Researcher: The target is a DNA polymerase beta domain protein region from Methanoplanus.

Target sequence: MYSPEKLNESDLTDDEKELVKSVCEELMAYPFVMAVYLFGSHAKCCSKPYSDIDIAVLLREPAERNEIETAGSYSSKVLDVEIFSLMPITVKMGIIYDGILLFSRDSRYLRDITRANLLEYFDSEPMRRRVNKRFISSFSLK

Starting minibinder sequence: SARAIIILISALKDDKEELAEVLDRLLEFLKRNPDAYDAFSEEDFSTLYEIMAEALGEDEAEEFMDEVDAIRR

The two are predicted to dock like this:
């Protein structure tokens, strides 16, 4: 699924939208690119003059170094391409919640990422956390 | 935020096992983190109840709410 019309939900200019579309179309051509989000101030409609455009790229896991470098090579002076899996958990959750999804190769992948990020957030606690490795009683399933 | 967590959890309701796993972990998270617990409103917990009741059944949703109530004490 590729939905460039969703850029109309952002505060990007027309020229900036064309740049983002061009970058997204090149990224989505790689089979190891699973999803692309616009995130940050432009996605939340709170950008300032000269704010960088923030793009998150979700790569097939495990990602090889050359795949990370290839995706990151699309960064420029005005557009940052960042690898989703390398971000702090709170940033990743914000991208899934507030980001604008431009491209997704597989909707099951997005569901799996949502689950994984929720579990990571609950287990890792951003400030201080003591992890108990006991098995936790699960809910009864029907 | 609490709202963000609930919206992300609602995206999992089509898979009973994943939903149950995430809700169990949420409960443990709330037990360990009073500030996070306090960020959830009554409406937030009511929304979680509805999600759980629809996907897993009313008995599971009631048990979840009993555990939430136990945290307040």
């Amino acid at each position: 699924m590729y939905s460039p019309e969703k850029l109309n939900e952002s505060d990007l200019t027309d020229d900036e939208k064309e740049l983002v579309k061009s970058v997204c179309e090149e990224l989505m051509a790689y089979p190891f690119v699973m999803a692309v989000y616009l995130f940050g101030s432009h996605a939340k409609c709170c950008s300032k003059p000269y704010s960088d455009i923030d793009i998150a790229v979700l790569l097939r896991e495990p990602a090889e170094r050359n795949e990370i470098e290839t995706a990151g090579s699309y960064s420029s002076k005005v557009l940052d391409v960042e690898i989703f899996s390398l971000m702090p958990i709170t940033v990743k959750m914000g991208i899934i919640y507030d980001g604008i999804l431009l491209f997704s190769r597989d909707s099951r992948y997005l569901r799996d990422i949502t689950r994984a990020n929720l579990l990571e957030y609950f287990d890792s606690e951003p400030m201080r956390r003591r992890v108990n490795k006991r098995f936790i009683s699960s809910f009864s399933l029907k | 935020s609490a709202r963000a967590i609930i919206i992300l959890i609602s995206a999992l309701k089509d898979d009973k096992e994943e939903l149950a796993e995430v809700l169990d972990r949420l409960l443990e998270f709330l037990k360990r983190n009073p500030d996070a617990y306090d960020a959830f409103s009554e409406e937030d917990f009511s929304t979680l109840y509805e999600i759980m009741a629809e996907a897993l059944g009313e008995d599971e949703a009631e048990e979840f709410m009993d555990e939430v109530d136990a945290i307040r004490r």

Modeller: All structures and changes in binding here are predicted, not measured.

Researcher: The starting design is our reference. Binder Phe29, in helix 2, rests against the target's Tyr121 and Phe122. Characterise the effect of Phe29 to Leu.

Modeller: Very unfavourable: predicted binding suffers badly, and the mutant has no reliable placement on the target. Leucine probably cannot replace a flat ring against those aromatic side chains.

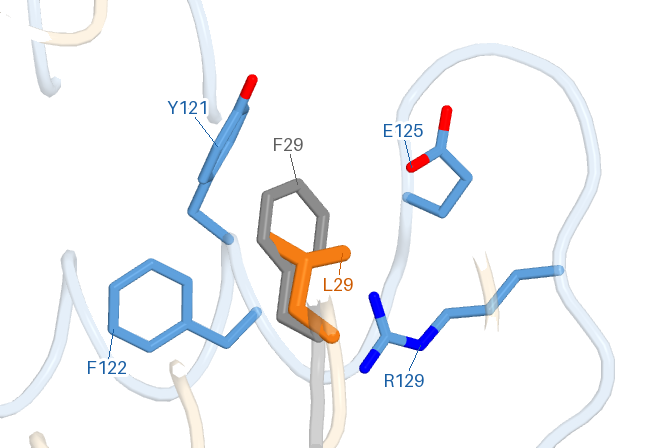
Phe29 to Leu, overlaid on the reference pose near target Tyr121, Phe122, Glu125 and Arg129, with the old side chain gray, the new one orange and target residues blue. The close-ups each come from a single predicted structure, whose polar contacts are dashed; the description keeps to bonds found in a majority of the models.

Researcher: Binder Arg3 grazes target Tyr97, and binder Glu21 forms a salt bridge with target Arg115. With Arg3 to Gln and Glu21 to Ile, is the mutant a weaker or stronger partner?

Modeller: Much weaker, the prediction suggests, with no dependable binding arrangement. Isoleucine cannot form the salt bridge, a plausible cause, though either mutation could be responsible.

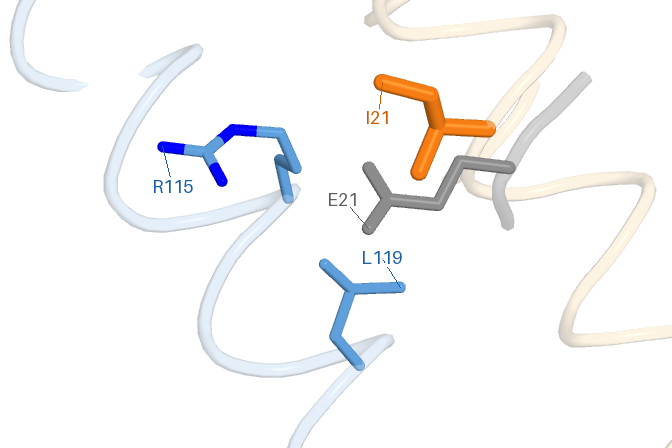
Glu21 to Ile, with target Arg115 and Leu119.

Researcher: Gly57, in a binder loop, has no lasting contact with the target. Would Gly57 to Glu bind less well than the reference?

Modeller: No, it is expected to bind about as well. Glutamate makes no lasting contact either, which probably explains the indifference. Gly57 stays.

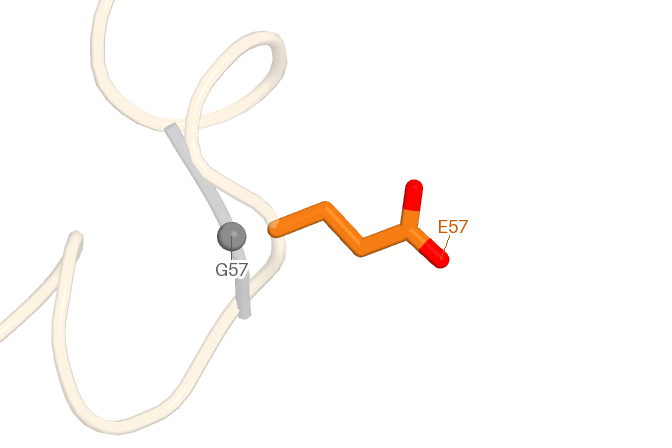
Gly57 to Glu, with the old binder overlaid on the new pose and no target residue near enough to draw.

Researcher: Ala4, in binder helix 1, touches target Tyr97. What does Ala4 to Met do to the strength of the complex?

Modeller: It strengthens the modelled complex, and this becomes the reference. Met4 reaches target Met93 as well as Tyr97, and binder Leu8 now meets Tyr97 too. The longer, flexible side chain seems to cover hydrophobic surface that alanine could not reach.

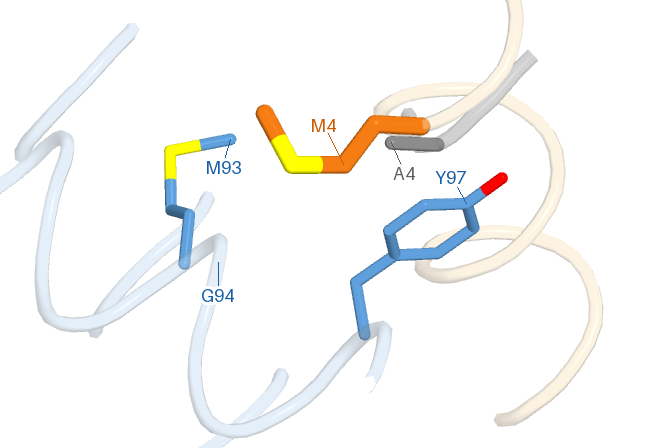
Ala4 to Met, with target Met93, Gly94 and Tyr97.

Researcher: Binder Leu8 sits among the target's Met93, Ile96, Tyr97, Thr114 and Leu118. Say we engineered Leu8 to Tyr. Gain, loss, or no real change?

Modeller: A large predicted loss, leaving the binder's position uncertain. This enclosed, mostly nonpolar site probably has no room for a rigid ring and its hydroxyl.

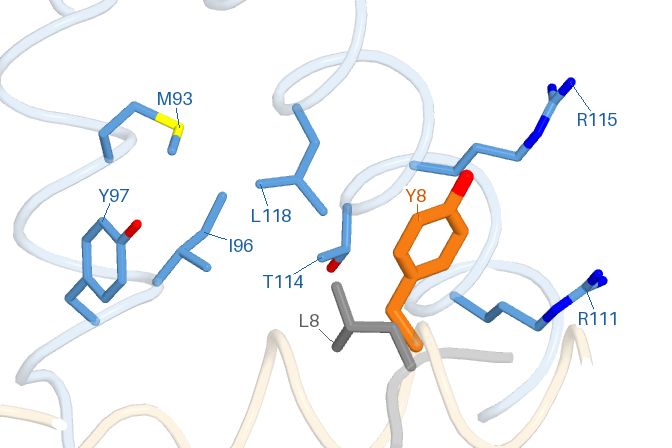
Leu8 to Tyr, with target Met93, Ile96, Tyr97, Arg111, Thr114, Arg115 and Leu118.

Researcher: Back to binder Phe29, against target Tyr121 and Phe122. Characterise the effect of Phe29 to Tyr.

Modeller: Favourable: computed binding improves, and Tyr29 joins the reference. It keeps both aromatic partners, supporting the idea that a ring matters here. The contacts do not reveal what the hydroxyl adds.

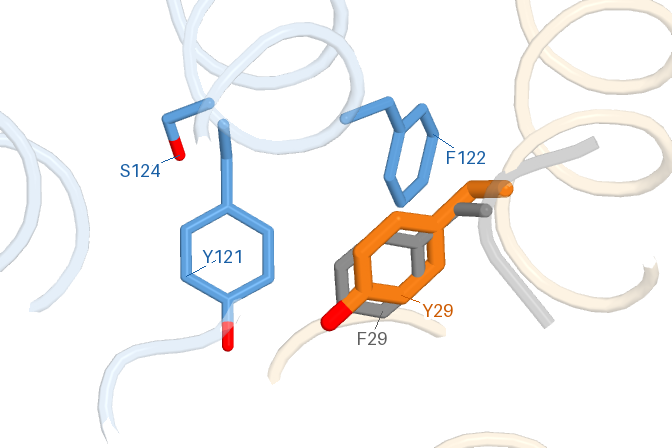
Phe29 to Tyr, with target Tyr121, Phe122 and Ser124.

Researcher: Binder Met4 lies against target Met93 and Tyr97. Does Met4 to Leu make a weaker or stronger partner?

Modeller: Far weaker, it appears from the prediction. Leu4 touches the same residues, but binder Leu8 loses target Tyr97 and binder Ile9 loses target Leu118. Leucine's branch may seat helix 1 awkwardly where slim methionine or small alanine fits.

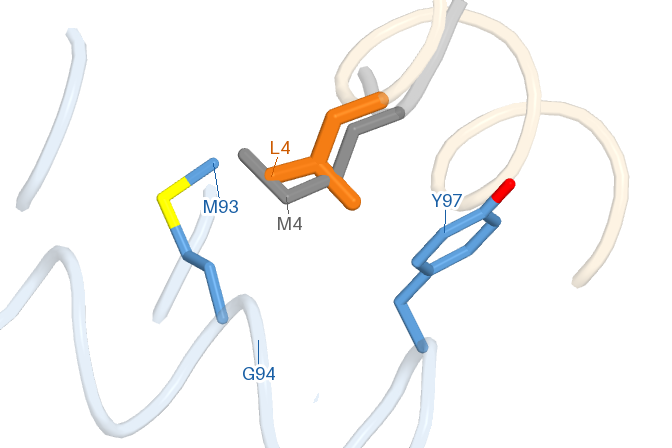
Met4 to Leu, with target Met93, Gly94 and Tyr97.

Researcher: Ile5, in binder helix 1, contacts target Tyr121 and Phe122. Would Ile5 to Met bind less well than the reference?

Modeller: Yes, far less well by prediction, and no convincing complex emerges. Both residues are hydrophobic, so isoleucine's compact, branched shape may be what suits those rings.

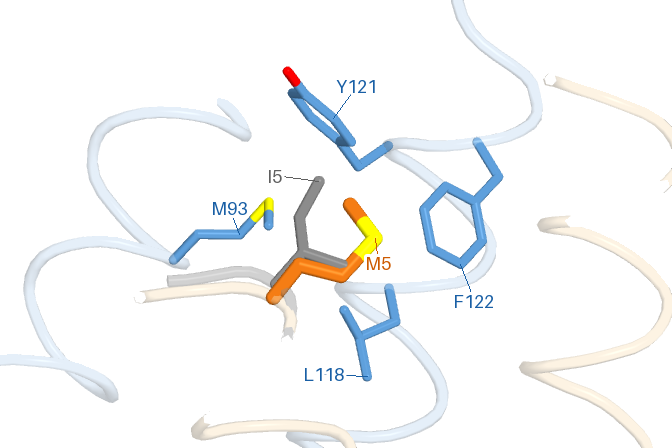
Ile5 to Met, overlaid on the reference pose near target Met93, Leu118, Tyr121 and Phe122.

Researcher: Binder Ile9 touches target Leu118, while binder Glu21 pairs with target Arg115. What do Ile9 to Asp and Glu21 to Asn together do to the complex?

Modeller: They are predicted to weaken it sharply, with no trustworthy docking position. One puts a charge beside a hydrophobic residue and the other removes a salt bridge, so either could account for it.

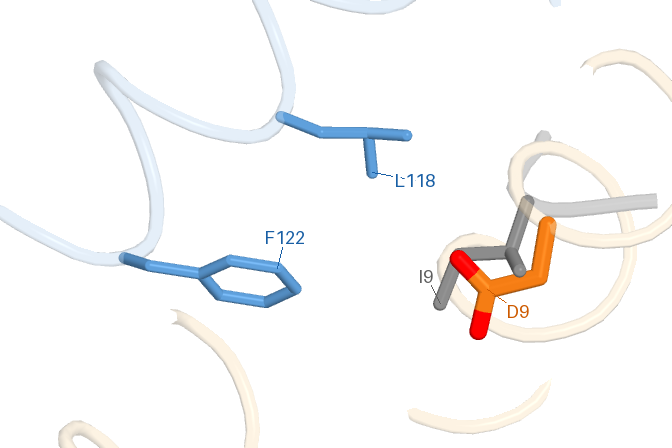
Ile9 to Asp, overlaid on the reference pose near target Leu118 and Phe122.

Researcher: Leu26, in binder helix 2, leans on target Phe122. Say we engineered Leu26 to Met. Gain, loss, or no real change?

Modeller: No real change is predicted, so Leu26 stays. Methionine still meets Phe122, which binder Val22 now touches too. A nonpolar chain of similar size apparently does the same job.

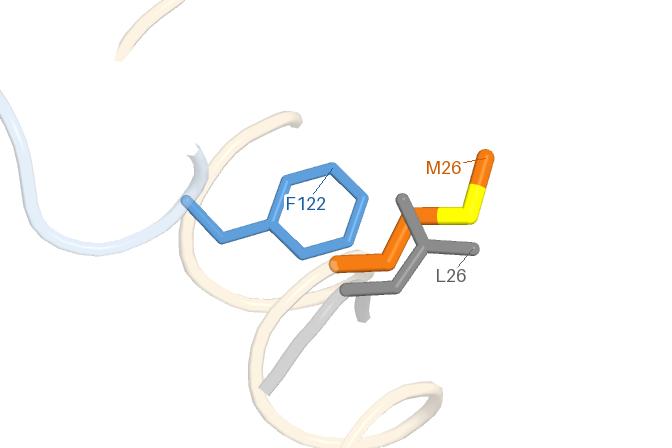
Leu26 to Met, with target Phe122.

Researcher: Binder Glu21 and Leu26 contact target Arg115 and Phe122, respectively. Characterise the effect of Glu21 to Met with Leu26 to Tyr.

Modeller: Strongly unfavourable: expected binding suffers, and the binder cannot be placed with confidence. Methionine gives up the charge pairing and tyrosine may crowd Phe122, but their effects cannot be separated.

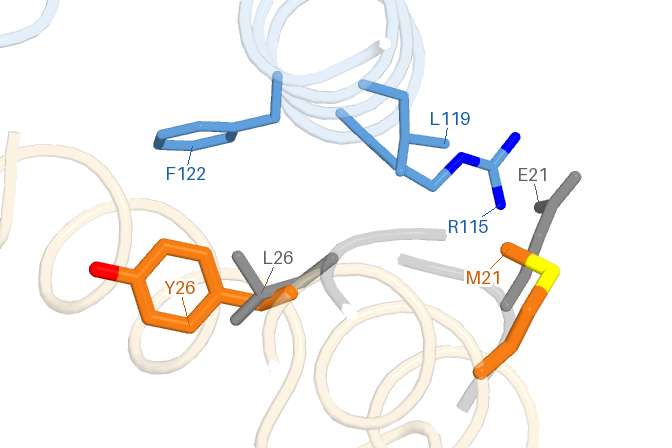
Glu21 to Met and Leu26 to Tyr, with target Arg115, Leu119 and Phe122.

Researcher: Take binder Glu21 alone, with its salt bridge to target Arg115. Does Glu21 to Asp give a weaker or stronger partner?

Modeller: Much weaker in the model. Asp21 still forms the salt bridge, so the contacts do not explain the drop. Glutamate's extra length may matter as well as its charge.

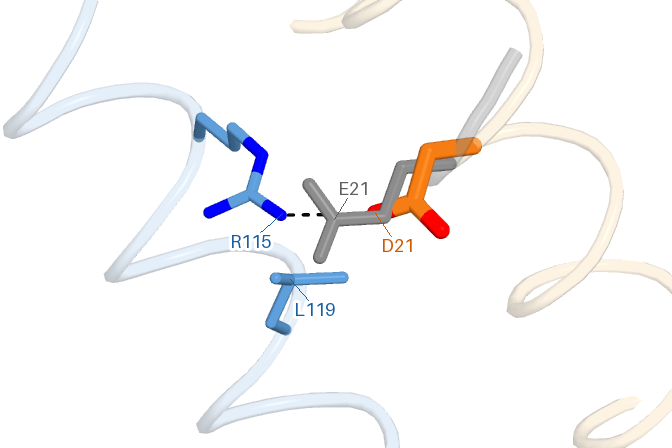
Glu21 to Asp, with target Arg115 and Leu119.

Researcher: Ala11, in binder helix 1, just brushes target Arg111, and Pro34, in binder helix 3, has no persistent target contact. Would Ala11 to Met with Pro34 to Leu bind less well than the reference?

Modeller: No, it is predicted to bind better, and both carry forward. Met11 reaches target Ile96 and Thr114, plausibly extending the hydrophobic patch beside binder Leu8. Leu34 stays clear of the target but could affect the binder's fold, so neither earns sole credit.

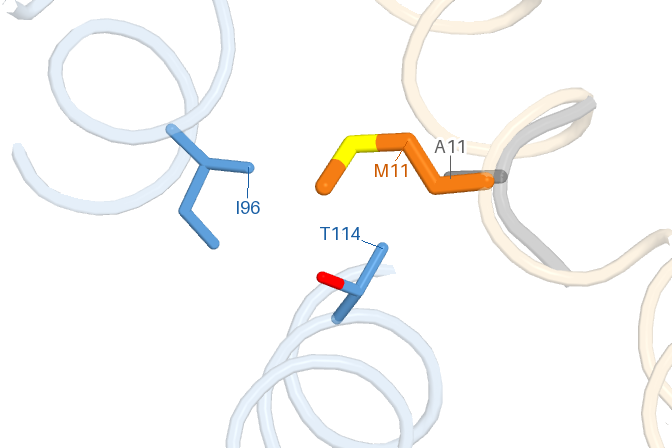
Ala11 to Met, with target Ile96 and Thr114.

Researcher: Binder Arg3 grazes target Tyr97, and binder Ile7 rests on it. Binder Glu17 has no steady partner, while binder Glu18 pairs with target Arg111, touches Arg115 and sits near the like-charged Asp112. What do Arg3 to Glu, Ile7 to Val, Glu17 to Asp and Glu18 to Ala do to the complex?

Modeller: They strengthen it in the prediction, and all four enter the reference. Glu3 lies against Tyr97 and hydrogen-bonds to it, Val7 keeps its Tyr97 contact, and Asp17 remains unpartnered. Ala18 still touches Arg115 but sheds both the salt bridge and the repulsion. Elsewhere, binder Glu21 gains target Leu119, and binder Asp15 comes near Asp112. The hydrogen bond may help, but no mutation is isolated.

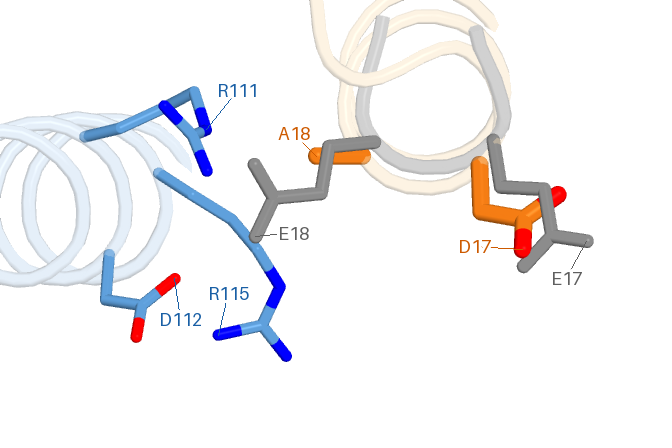
Glu18 to Ala and Glu17 to Asp, with target Arg111, Asp112 and Arg115.

Researcher: Binder Ile9 touches target Leu118, whereas binder Asp14, Asp44 and Met52 make no lasting target contact. Say we engineered Ile9 to Val, Asp14 to Glu, Asp44 to Gln and Met52 to Ile. Gain, loss, or no real change?

Modeller: No real change in computed binding, so none is kept. Val9 only skims Leu118, Glu14 gains a salt bridge with target Arg111, and the two helix 4 residues remain out of contact. A small loss and gain may cancel, or neither may matter much.

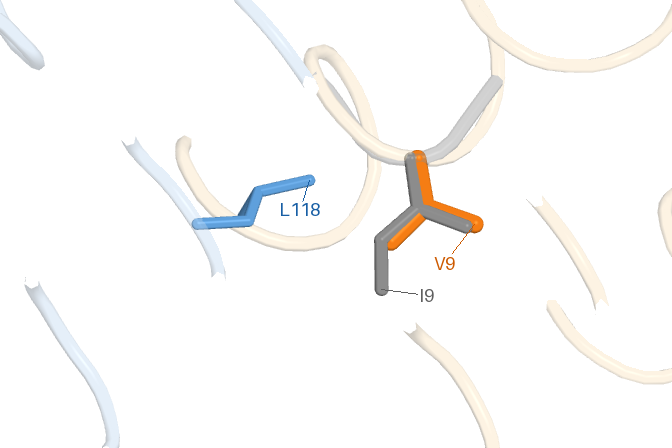
Ile9 to Val, with target Leu118.

Researcher: Binder Leu8 is surrounded by target Met93, Ile96, Tyr97, Thr114 and Leu118. Characterise the effect of Leu8 to Gly.

Modeller: Unfavourable: predicted binding suffers. Gly8 has only faint contact with Thr114 and Leu118, and binder Ile9, Glu21 and Tyr29 lose target Leu118, Leu119 and Tyr121, respectively. Glycine probably leaves a cavity and loosens the helix. With tyrosine seemingly too large, the site appears to suit a medium-sized side chain.

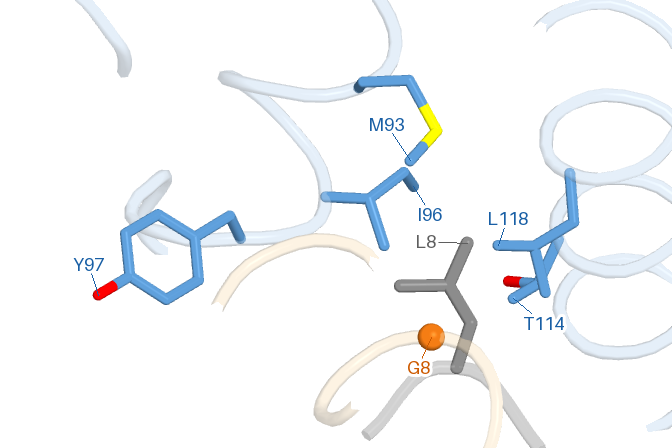
Leu8 to Gly, with target Met93, Ile96, Tyr97, Thr114 and Leu118.

Researcher: Asn33, in the loop after binder helix 2, touches target Glu125. Does Asn33 to Asp make a weaker or stronger partner?

Modeller: Apparently neither, going by the prediction, so Asn33 stays. Asp33 leaves Glu125 and brushes target Pro126 and Arg129, while binder Glu21 loses target Leu119 and binder Arg25 loses target Phe122. This edge of the interface seems able to absorb some rearrangement.

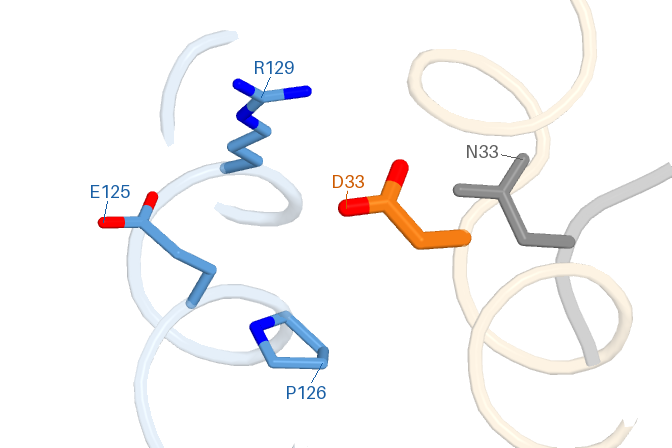
Asn33 to Asp, with target Glu125, Pro126 and Arg129.

Researcher: Binder Leu26 rests on target Phe122. Would Leu26 to Asn bind less well than the reference?

Modeller: Yes, it is expected to bind far less well, with no credible bound arrangement. Since methionine is tolerated, the likely problem is a polar amide against that hydrophobic ring.

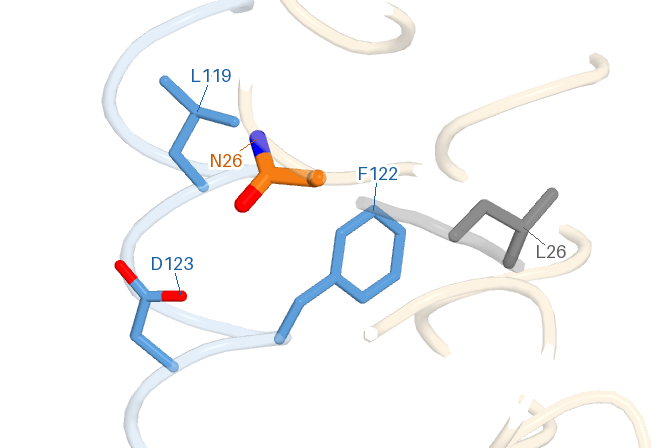
Leu26 to Asn, overlaid on the reference pose near target Leu119, Phe122 and Asp123.

Researcher: Which design is best overall?

Modeller: The one carrying Arg3 to Glu, Ala4 to Met, Ile7 to Val, Ala11 to Met, Glu17 to Asp, Glu18 to Ala, Phe29 to Tyr and Pro34 to Leu. It is predicted to bind far better than the start, through a confidently modelled interface.

Its sequence: SAEMIIVLISMLKDDKDALAEVLDRLLEYLKRNLDAYDAFSEEDFSTLYEIMAEALGEDEAEEFMDEVDAIRR

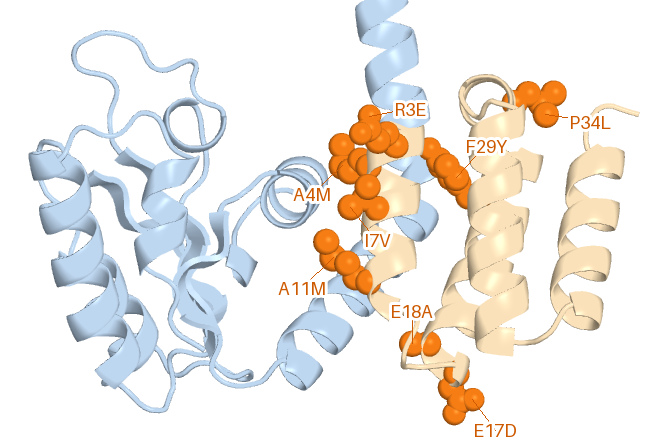
The whole final complex, with the target pale blue, the binder pale orange and side chains that differ from the start as orange spheres.

Researcher: What does this target want from a binder?

Modeller: The predictions favour well-fitted hydrophobic side chains on two helices. In binder helix 1, Leu8 fills the site between target Met93, Ile96, Tyr97, Thr114 and Leu118, with flexible Met4 beside it and branched Ile5 against target Phe122. Met11 and the hydrogen bond from Glu3 to target Tyr97 look useful, though both arrive with other mutations.

In binder helix 2, the predictions favour leucine or methionine at 26 against target Phe122, and an aromatic ring at 29, preferably tyrosine, against target Tyr121 and Phe122. Binder Glu21 is worth keeping opposite target Arg115, as every mutant replacing it fares much worse in the model.

They argue against a bulky ring or glycine at binder position 8, a polar amide at 26, and assuming that similar residues are interchangeable: leucine at 4 or 29, methionine at 5 and aspartate at 21 all bring large predicted losses.